# Reading a Nanobody Interface with PqqD

The target is coenzyme PQQ synthesis protein D (PqqD) from Actinomycetes: MPVRPVPGVKVTVSQNGRLQLFSTLTEKRFECNGVGTAIWIALRQHDGKTGAAATMLADLWRTDPDNTLADIEMWVDELTDAGLLHTES

The starting binder is a 120-residue nanobody: QLQLQESGPGLVKPSETLSLTCTVSGGSISTLIYYWGWIRQPPGKGLEWIGHIDGPGDTDYNPSLENRVTISVDTSKNQFSLKLSSVTAADTAVYYCAREFELDDQISHRGQGTLVTVSS

Backbone model:
């Protein structure tokens, strides 16, 4: 199931190349670090599919694909709990 | 379920090195998306961030402490550690290990804390 931003969350890229999220619900801005930014870009390139994003990032980072998928899933869970992402049914 | 547990001596003499270990269970310290940190709370005072280390081993320290702090990981034991050198009575505090996330104004998981007293 694809992962998408919650409606009303705005996503931009800052001058330093890091992802910024703006929640219209809370009116807070959040800036991801380099790992979080890379996860987002990989998810966007792969239609929100965490498996495909994990394959791409594991190759890029030279990490184990299963461990990379677990990291991506935990990252998605954190942002979902913060009300920034959801899994599209 | 993720658990963090501090261990180490509860009493340290002035000028010596405070050494604590945090054992992580229910999760891998090698994950790329979290930081593994140390915080402390001196008696009657607020929380003070000491520093953290990520899975690859990169550290960041509180500037007020950085010349005395070393944080390290032992991935084979799923542990990370704090060494604070040249301690004085001002370093008496409850010390907590913690898992930190990048969007944080909050620590997602924290140990129970361990009191370290610096005294002769």

The site on the target combines a helical surface, including V35, W61, D71, M74, W75, E78 and L79, with strand residues such as F30 and E31 and loop residues such as N33 and T63. Numbering runs sequentially along each chain and follows no antibody scheme. Every structure and binding effect here is a computed estimate, and none has been measured.

Each variant makes one swap in the binder and is compared with the incumbent, the best design so far.

## CDR1 and CDR3 at the site

Problem: Could Y34->M give the binder a tighter hold on the target?

Solution: No, a far looser hold is predicted. Binder Y34, in CDR1, rests against target M74 and hydrogen-bonds to target E78. Methionine offers neither the ring nor the hydroxyl, and the variant cannot be placed reliably on the target.

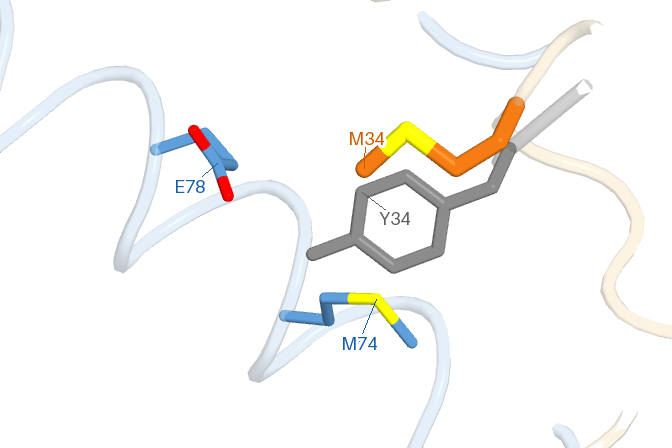
Y34->M beside target M74 and E78, with the old side chain gray, the new one orange and target residues blue. Throughout, dashed lines are the polar contacts of just the one model drawn; the discussion ignores those that don't recur across predictions.

Problem: Explain whether the E102->Q variant gains or loses affinity compared with the incumbent.

Solution: It is predicted to lose a great deal. Binder E102, in CDR3, hydrogen-bonds to target W75 and the backbone of target N33. Glutamine removes the charge and turns an acceptor oxygen into a donor group, which may upset those bonds, though its binding geometry is uncertain.

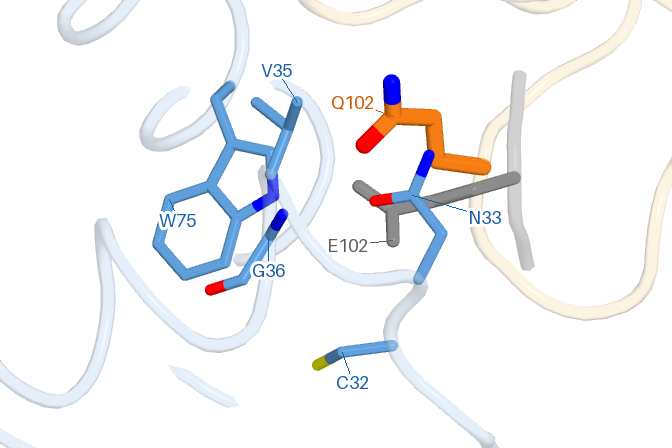
E102->Q near target N33, G36 and W75.

Problem: Assuming the E102->D variant were built, would it beat the incumbent at binding the target?

Solution: Probably not; it is expected to fall far short. Aspartate keeps the charge but is one carbon shorter. In this binder it may struggle to reach target N33 and W75, although no dependable model of the complex emerges to confirm that.

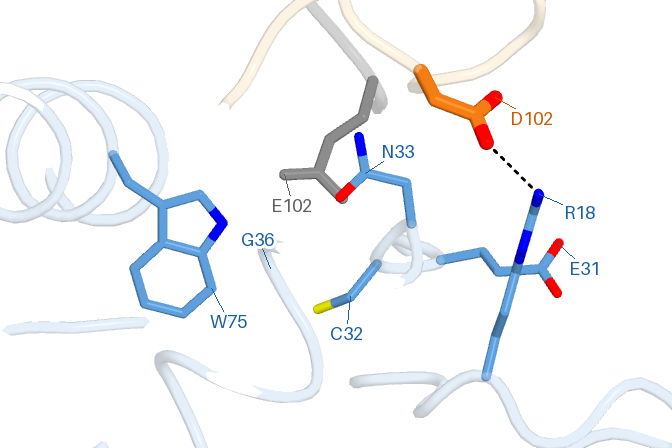
E102->D near target C32, N33, G36 and W75.

Problem: With L103->D, does the binder become less sticky toward the target?

Solution: No, it is modelled as about equally sticky, and the incumbent stays. Binder L103 leans on target F30, whereas aspartate finds no lasting partner. Meanwhile binder E102 trades packing against target N33 for another hydrogen bond to it. The leucine contact seems dispensable in this setting.

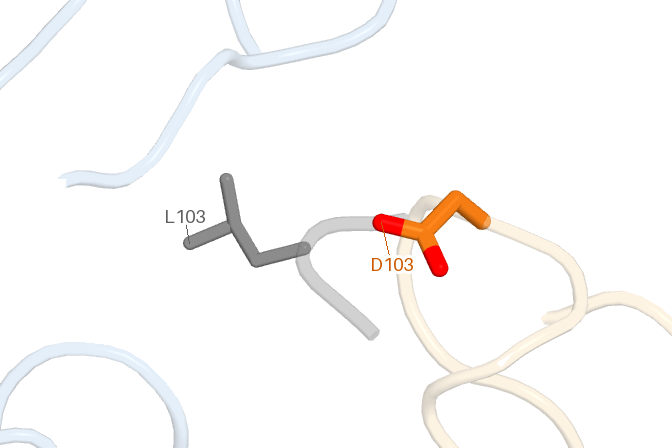
L103->D, with the old binder laid onto the new pose and no target residue close enough to draw.

Problem: Does Y34->I leave binding unchanged?

Solution: No, predicted binding drops sharply, and the binder has no convincing placement. Isoleucine, like methionine, is hydrophobic, so greasiness alone appears insufficient beside target M74 and E78. These swaps do not separate the value of tyrosine's ring from that of its hydroxyl.

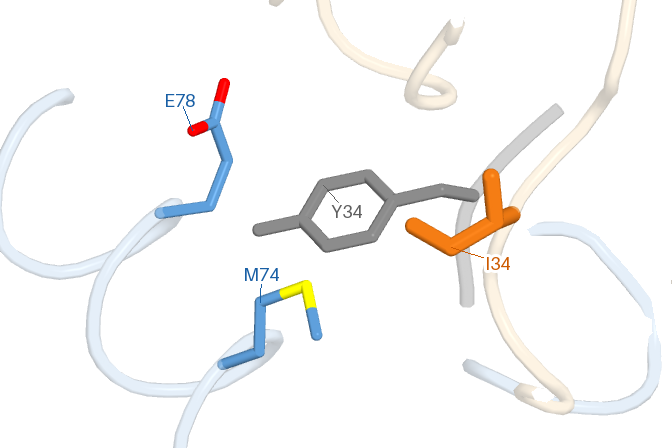
Y34->I beside target M74 and E78.

## CDR2 and the helical surface

Problem: Answer with up, down, or flat: how does P56->F affect binding?

Solution: Up, in the prediction, and this variant becomes the incumbent. Binder P56, in CDR2, has no regular contact with the target, while phenylalanine reaches target W61. Laying an aromatic ring against tryptophan plausibly buries nonpolar surface that proline leaves open.

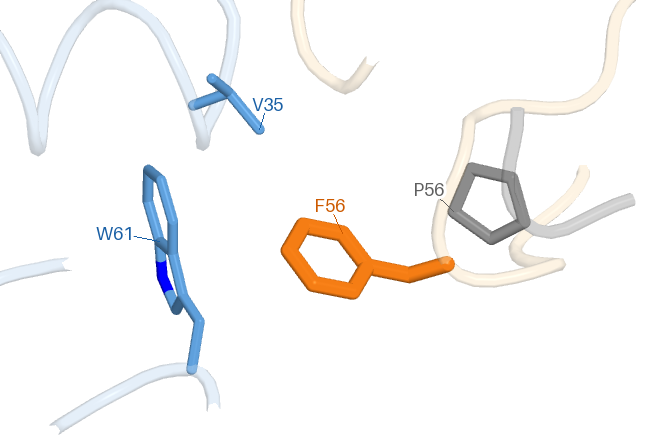
P56->F beside target V35 and W61.

Problem: Could F101->T tighten the binder's hold?

Solution: No, the computed hold is much looser. Binder F101, in CDR3, nestles against target W75, E78 and L79. Threonine is small and partly polar, so it probably leaves that patch uncovered. Where this variant would sit is unclear.

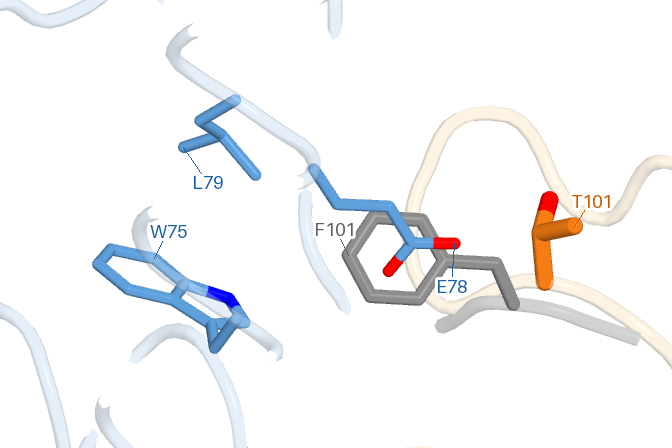
F101->T among target W75, E78 and L79.

Problem: Explain whether I33->V gains or loses affinity relative to the incumbent.

Solution: It loses predicted affinity. Binder I33, in CDR1, lies against target D71, M74 and W75, and valine keeps the same partners. The contacts alone therefore do not explain the loss, though one carbon fewer may mean a less snug fit.

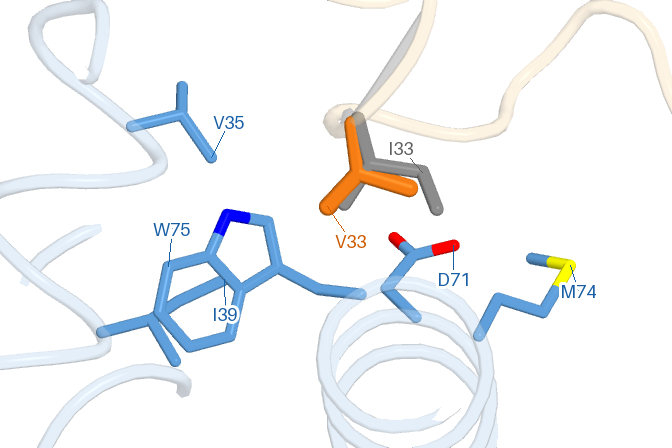
I33->V among target D71, M74 and W75.

Problem: If the F101->L variant were built, would it outbind the incumbent?

Solution: Probably not; it is predicted to trail badly. Leucine only grazes target E78 and gives up target W75 and L79. New hydrogen bonds form from binder E102 to target G36 and E78, and from binder L103 to target E78, but binder T31 and Y34 lose theirs to target D71 and E78. The interface seems to shift without the ring.

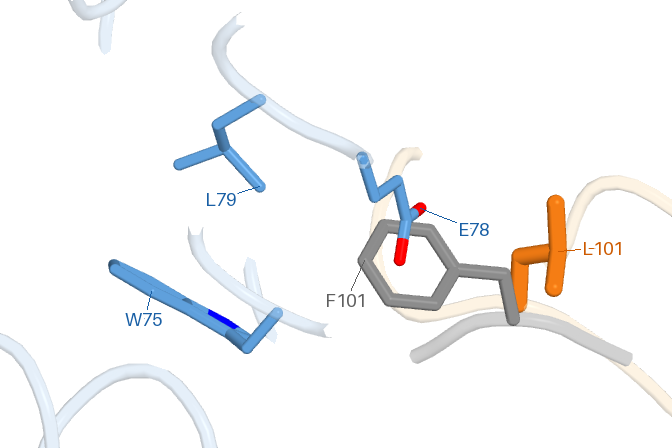
F101->L among target W75, E78 and L79.

Problem: If you can, tell me: does F56->N make the binder less sticky?

Solution: Yes, less sticky as modelled. The small polar asparagine loses touch with target W61, and a contact gained between binder L32 and target V35 does not compensate. Together with proline, this suggests that position 56 helps when it can cover the tryptophan.

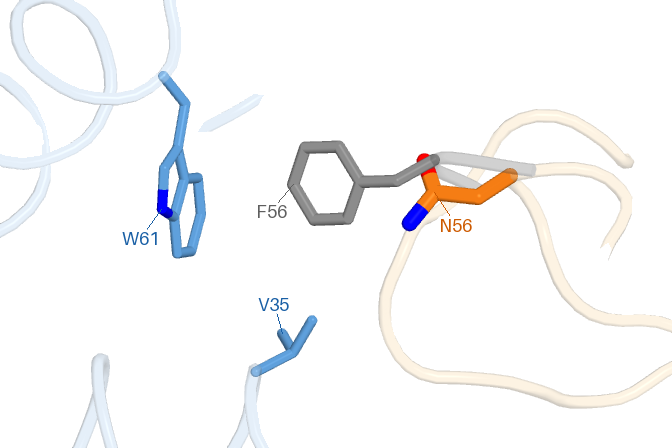
F56->N beside target V35 and W61.

Problem: Does G55->F leave binding unchanged?

Solution: No, predicted binding rises greatly, and the new incumbent carries both F55 and F56. Glycine makes no persistent contact, whereas phenylalanine meets target loop residue T63. Binder L32 also gains packing against target T68 and D71, and binder E102 bonds to the backbone of target G36.

In exchange, binder T31 and Y35 lose hydrogen bonds to target D71 and N33, and binder E102 stops packing against that asparagine. The benefit may come from this wider resettling as well as from the new ring's own contact.

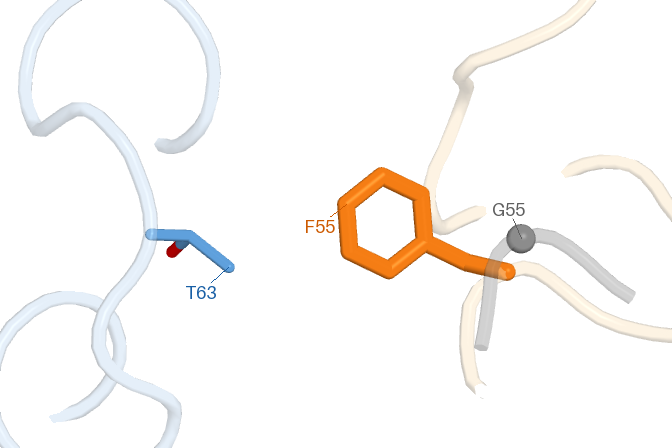
G55->F beside target T63.

## Aromatic rings near target M74 and W75

Problem: Up, down, or flat: how does Y34->F affect binding?

Solution: Flat, as computed, so tyrosine stays. In this incumbent, binder Y34 touches target M74 without bonding to target E78, and phenylalanine does the same. Set beside methionine and isoleucine, this points to the ring as the useful feature, although those swaps belong to an earlier background.

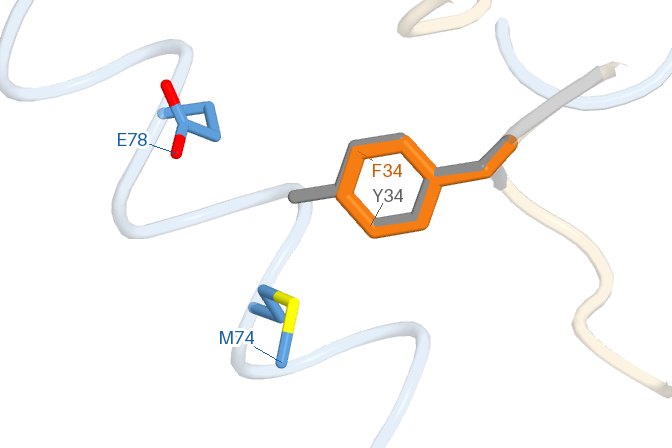
Y34->F beside target M74 and E78.

Problem: Could F101->Y give the binder a firmer grip?

Solution: No, a far weaker grip is expected, with no trustworthy bound arrangement. Tyrosine adds only a hydroxyl to the ring that meets target W75, E78 and L79. That spot may lack either the room or a hydrogen-bond partner for it.

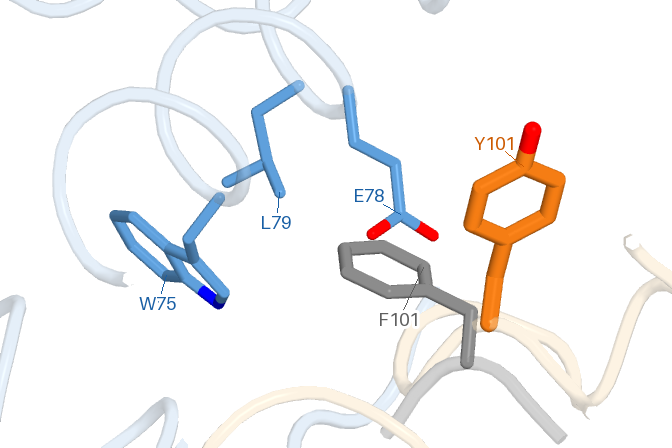
F101->Y among target W75, E78 and L79.

Problem: Explain whether the F101->D variant gains or loses affinity.

Solution: It loses heavily in predicted affinity, and its position on the target is unresolved. Aspartate removes the ring from target W75 and L79 and would bring negative charge near target E78. Lost packing and repulsion are both plausible causes.

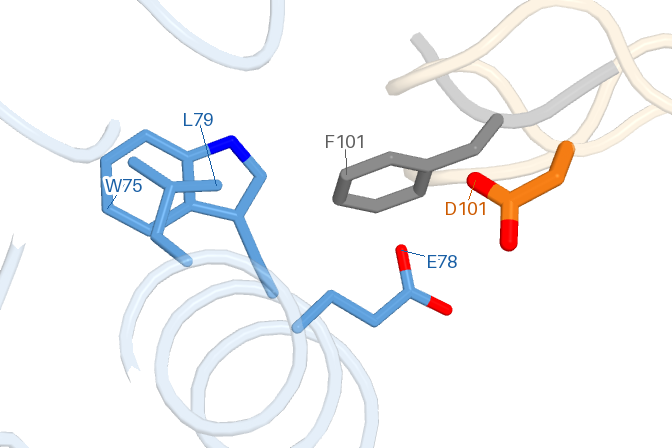
F101->D among target W75, E78 and L79.

## CDR3 along the target's strand and loop

Problem: Assuming the L103->F variant were made, would it beat the incumbent?

Solution: Probably not; it is predicted to bind far worse. Binder L103 now touches target F30, C32 and L79. Phenylalanine keeps these and adds target E31 and L84, but binder D104 loses a hydrogen bond to the backbone of target E31. The bulkier ring may push CDR3 out of position, so touching more residues need not help.

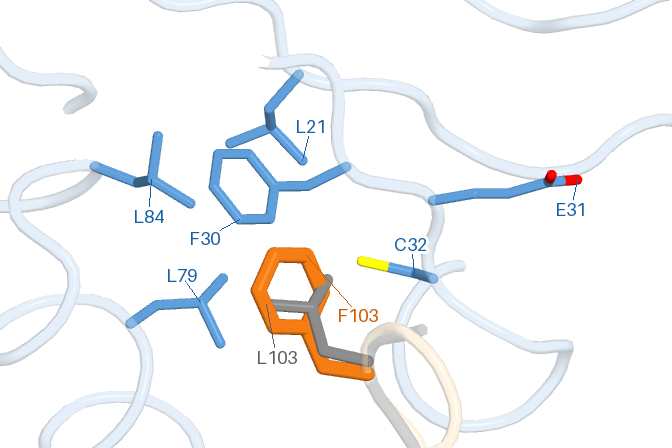
L103->F among target F30, E31, C32, L79 and L84.

Problem: With E102->D on the present incumbent, does the binder become less sticky?

Solution: No, it is predicted to become stickier and takes over as incumbent. Aspartate preserves the hydrogen bonds to target N33, G36 and W75, while some packing moves from target G36 to N33. Binder Y35 and F56 now press against target V35, and Y35 also bonds to its backbone.

The same swap fares very poorly in the starting design, which differs only at binder positions 55 and 56. Perhaps the CDR2 phenylalanines seat the binder so that a shorter acid can reach its partners and draw the surfaces together.

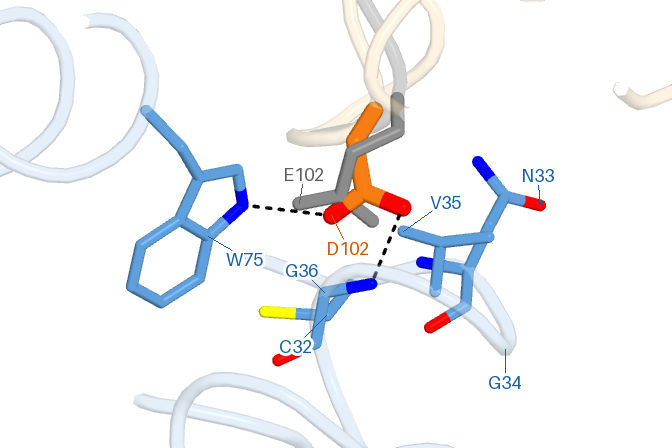
E102->D near target N33, V35, G36 and W75.

## CDR1 around target D71

Problem: Does I33->Y leave binding unchanged?

Solution: No, computed binding falls steeply. Tyrosine meets target D71, M74 and W75 just as isoleucine does, so the partners offer no explanation. Since the smaller valine also loses, the space may be closely matched to isoleucine.

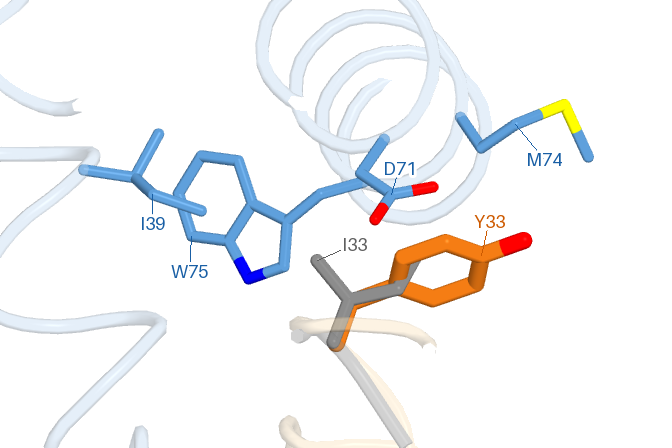
I33->Y among target I39, D71, M74 and W75.

Problem: Answer with up, down, or flat: what does L32->F do to binding?

Solution: Down, by a large predicted margin. Binder L32 fits against target W61, T68 and D71, and its backbone hydrogen-bonds to that aspartate. Phenylalanine retains all of this and adds target V35 and I72. No lost contact accounts for the result, though crowding might.

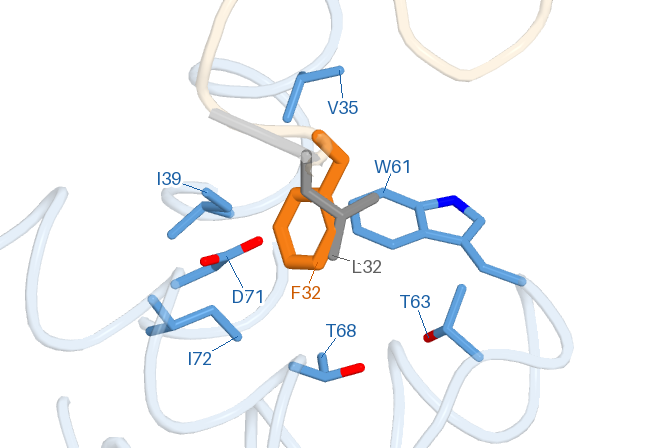
L32->F among target V35, W61, T68, D71 and I72.

## The whole interface

The best design carries G55->F/P56->F/E102->D and is predicted to bind far better than the start, with a confidently modelled interface.

Its sequence is: QLQLQESGPGLVKPSETLSLTCTVSGGSISTLIYYWGWIRQPPGKGLEWIGHIDFFGDTDYNPSLENRVTISVDTSKNQFSLKLSSVTAADTAVYYCAREFDLDDQISHRGQGTLVTVSS

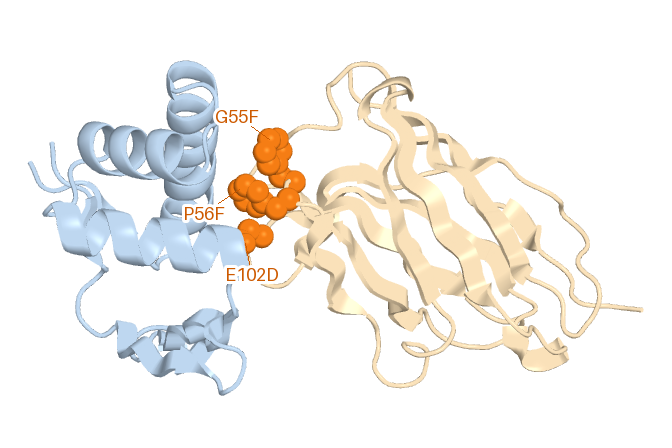
The final complex, with the target pale blue, the binder pale orange and side chains that differ from the start as orange spheres.

On the target's helical surface, the predictions favor closely fitted hydrophobic side chains. Binder position 101 wants phenylalanine against target W75, E78 and L79, with threonine, leucine, tyrosine and aspartate all far behind. CDR1 does best with leucine at 32, isoleucine at 33 and an aromatic ring at 34, although that ring is not among the final model's steady contacts. In CDR2, phenylalanines at 55 and 56 extend the interface to target T63, W61 and V35.

Around target N33 and G36, the predictions favor an acid at binder position 102: glutamate with the original CDR2, and aspartate once both phenylalanines are present. The final model also shows binder H52 and D105 bonding to target N33, binder D104 pairing with the backbone of target E31, and binder D60 forming a salt bridge with target R18, though no variant tests these positions.

The predictions argue against large rings at binder positions 32, 33 and 103, against trimming 33 or 56, and against replacing the acid at 102 with an amide. Added bulk is favored where the binder previously made no steady contact, while side chains already fitted against the target are best kept near their size.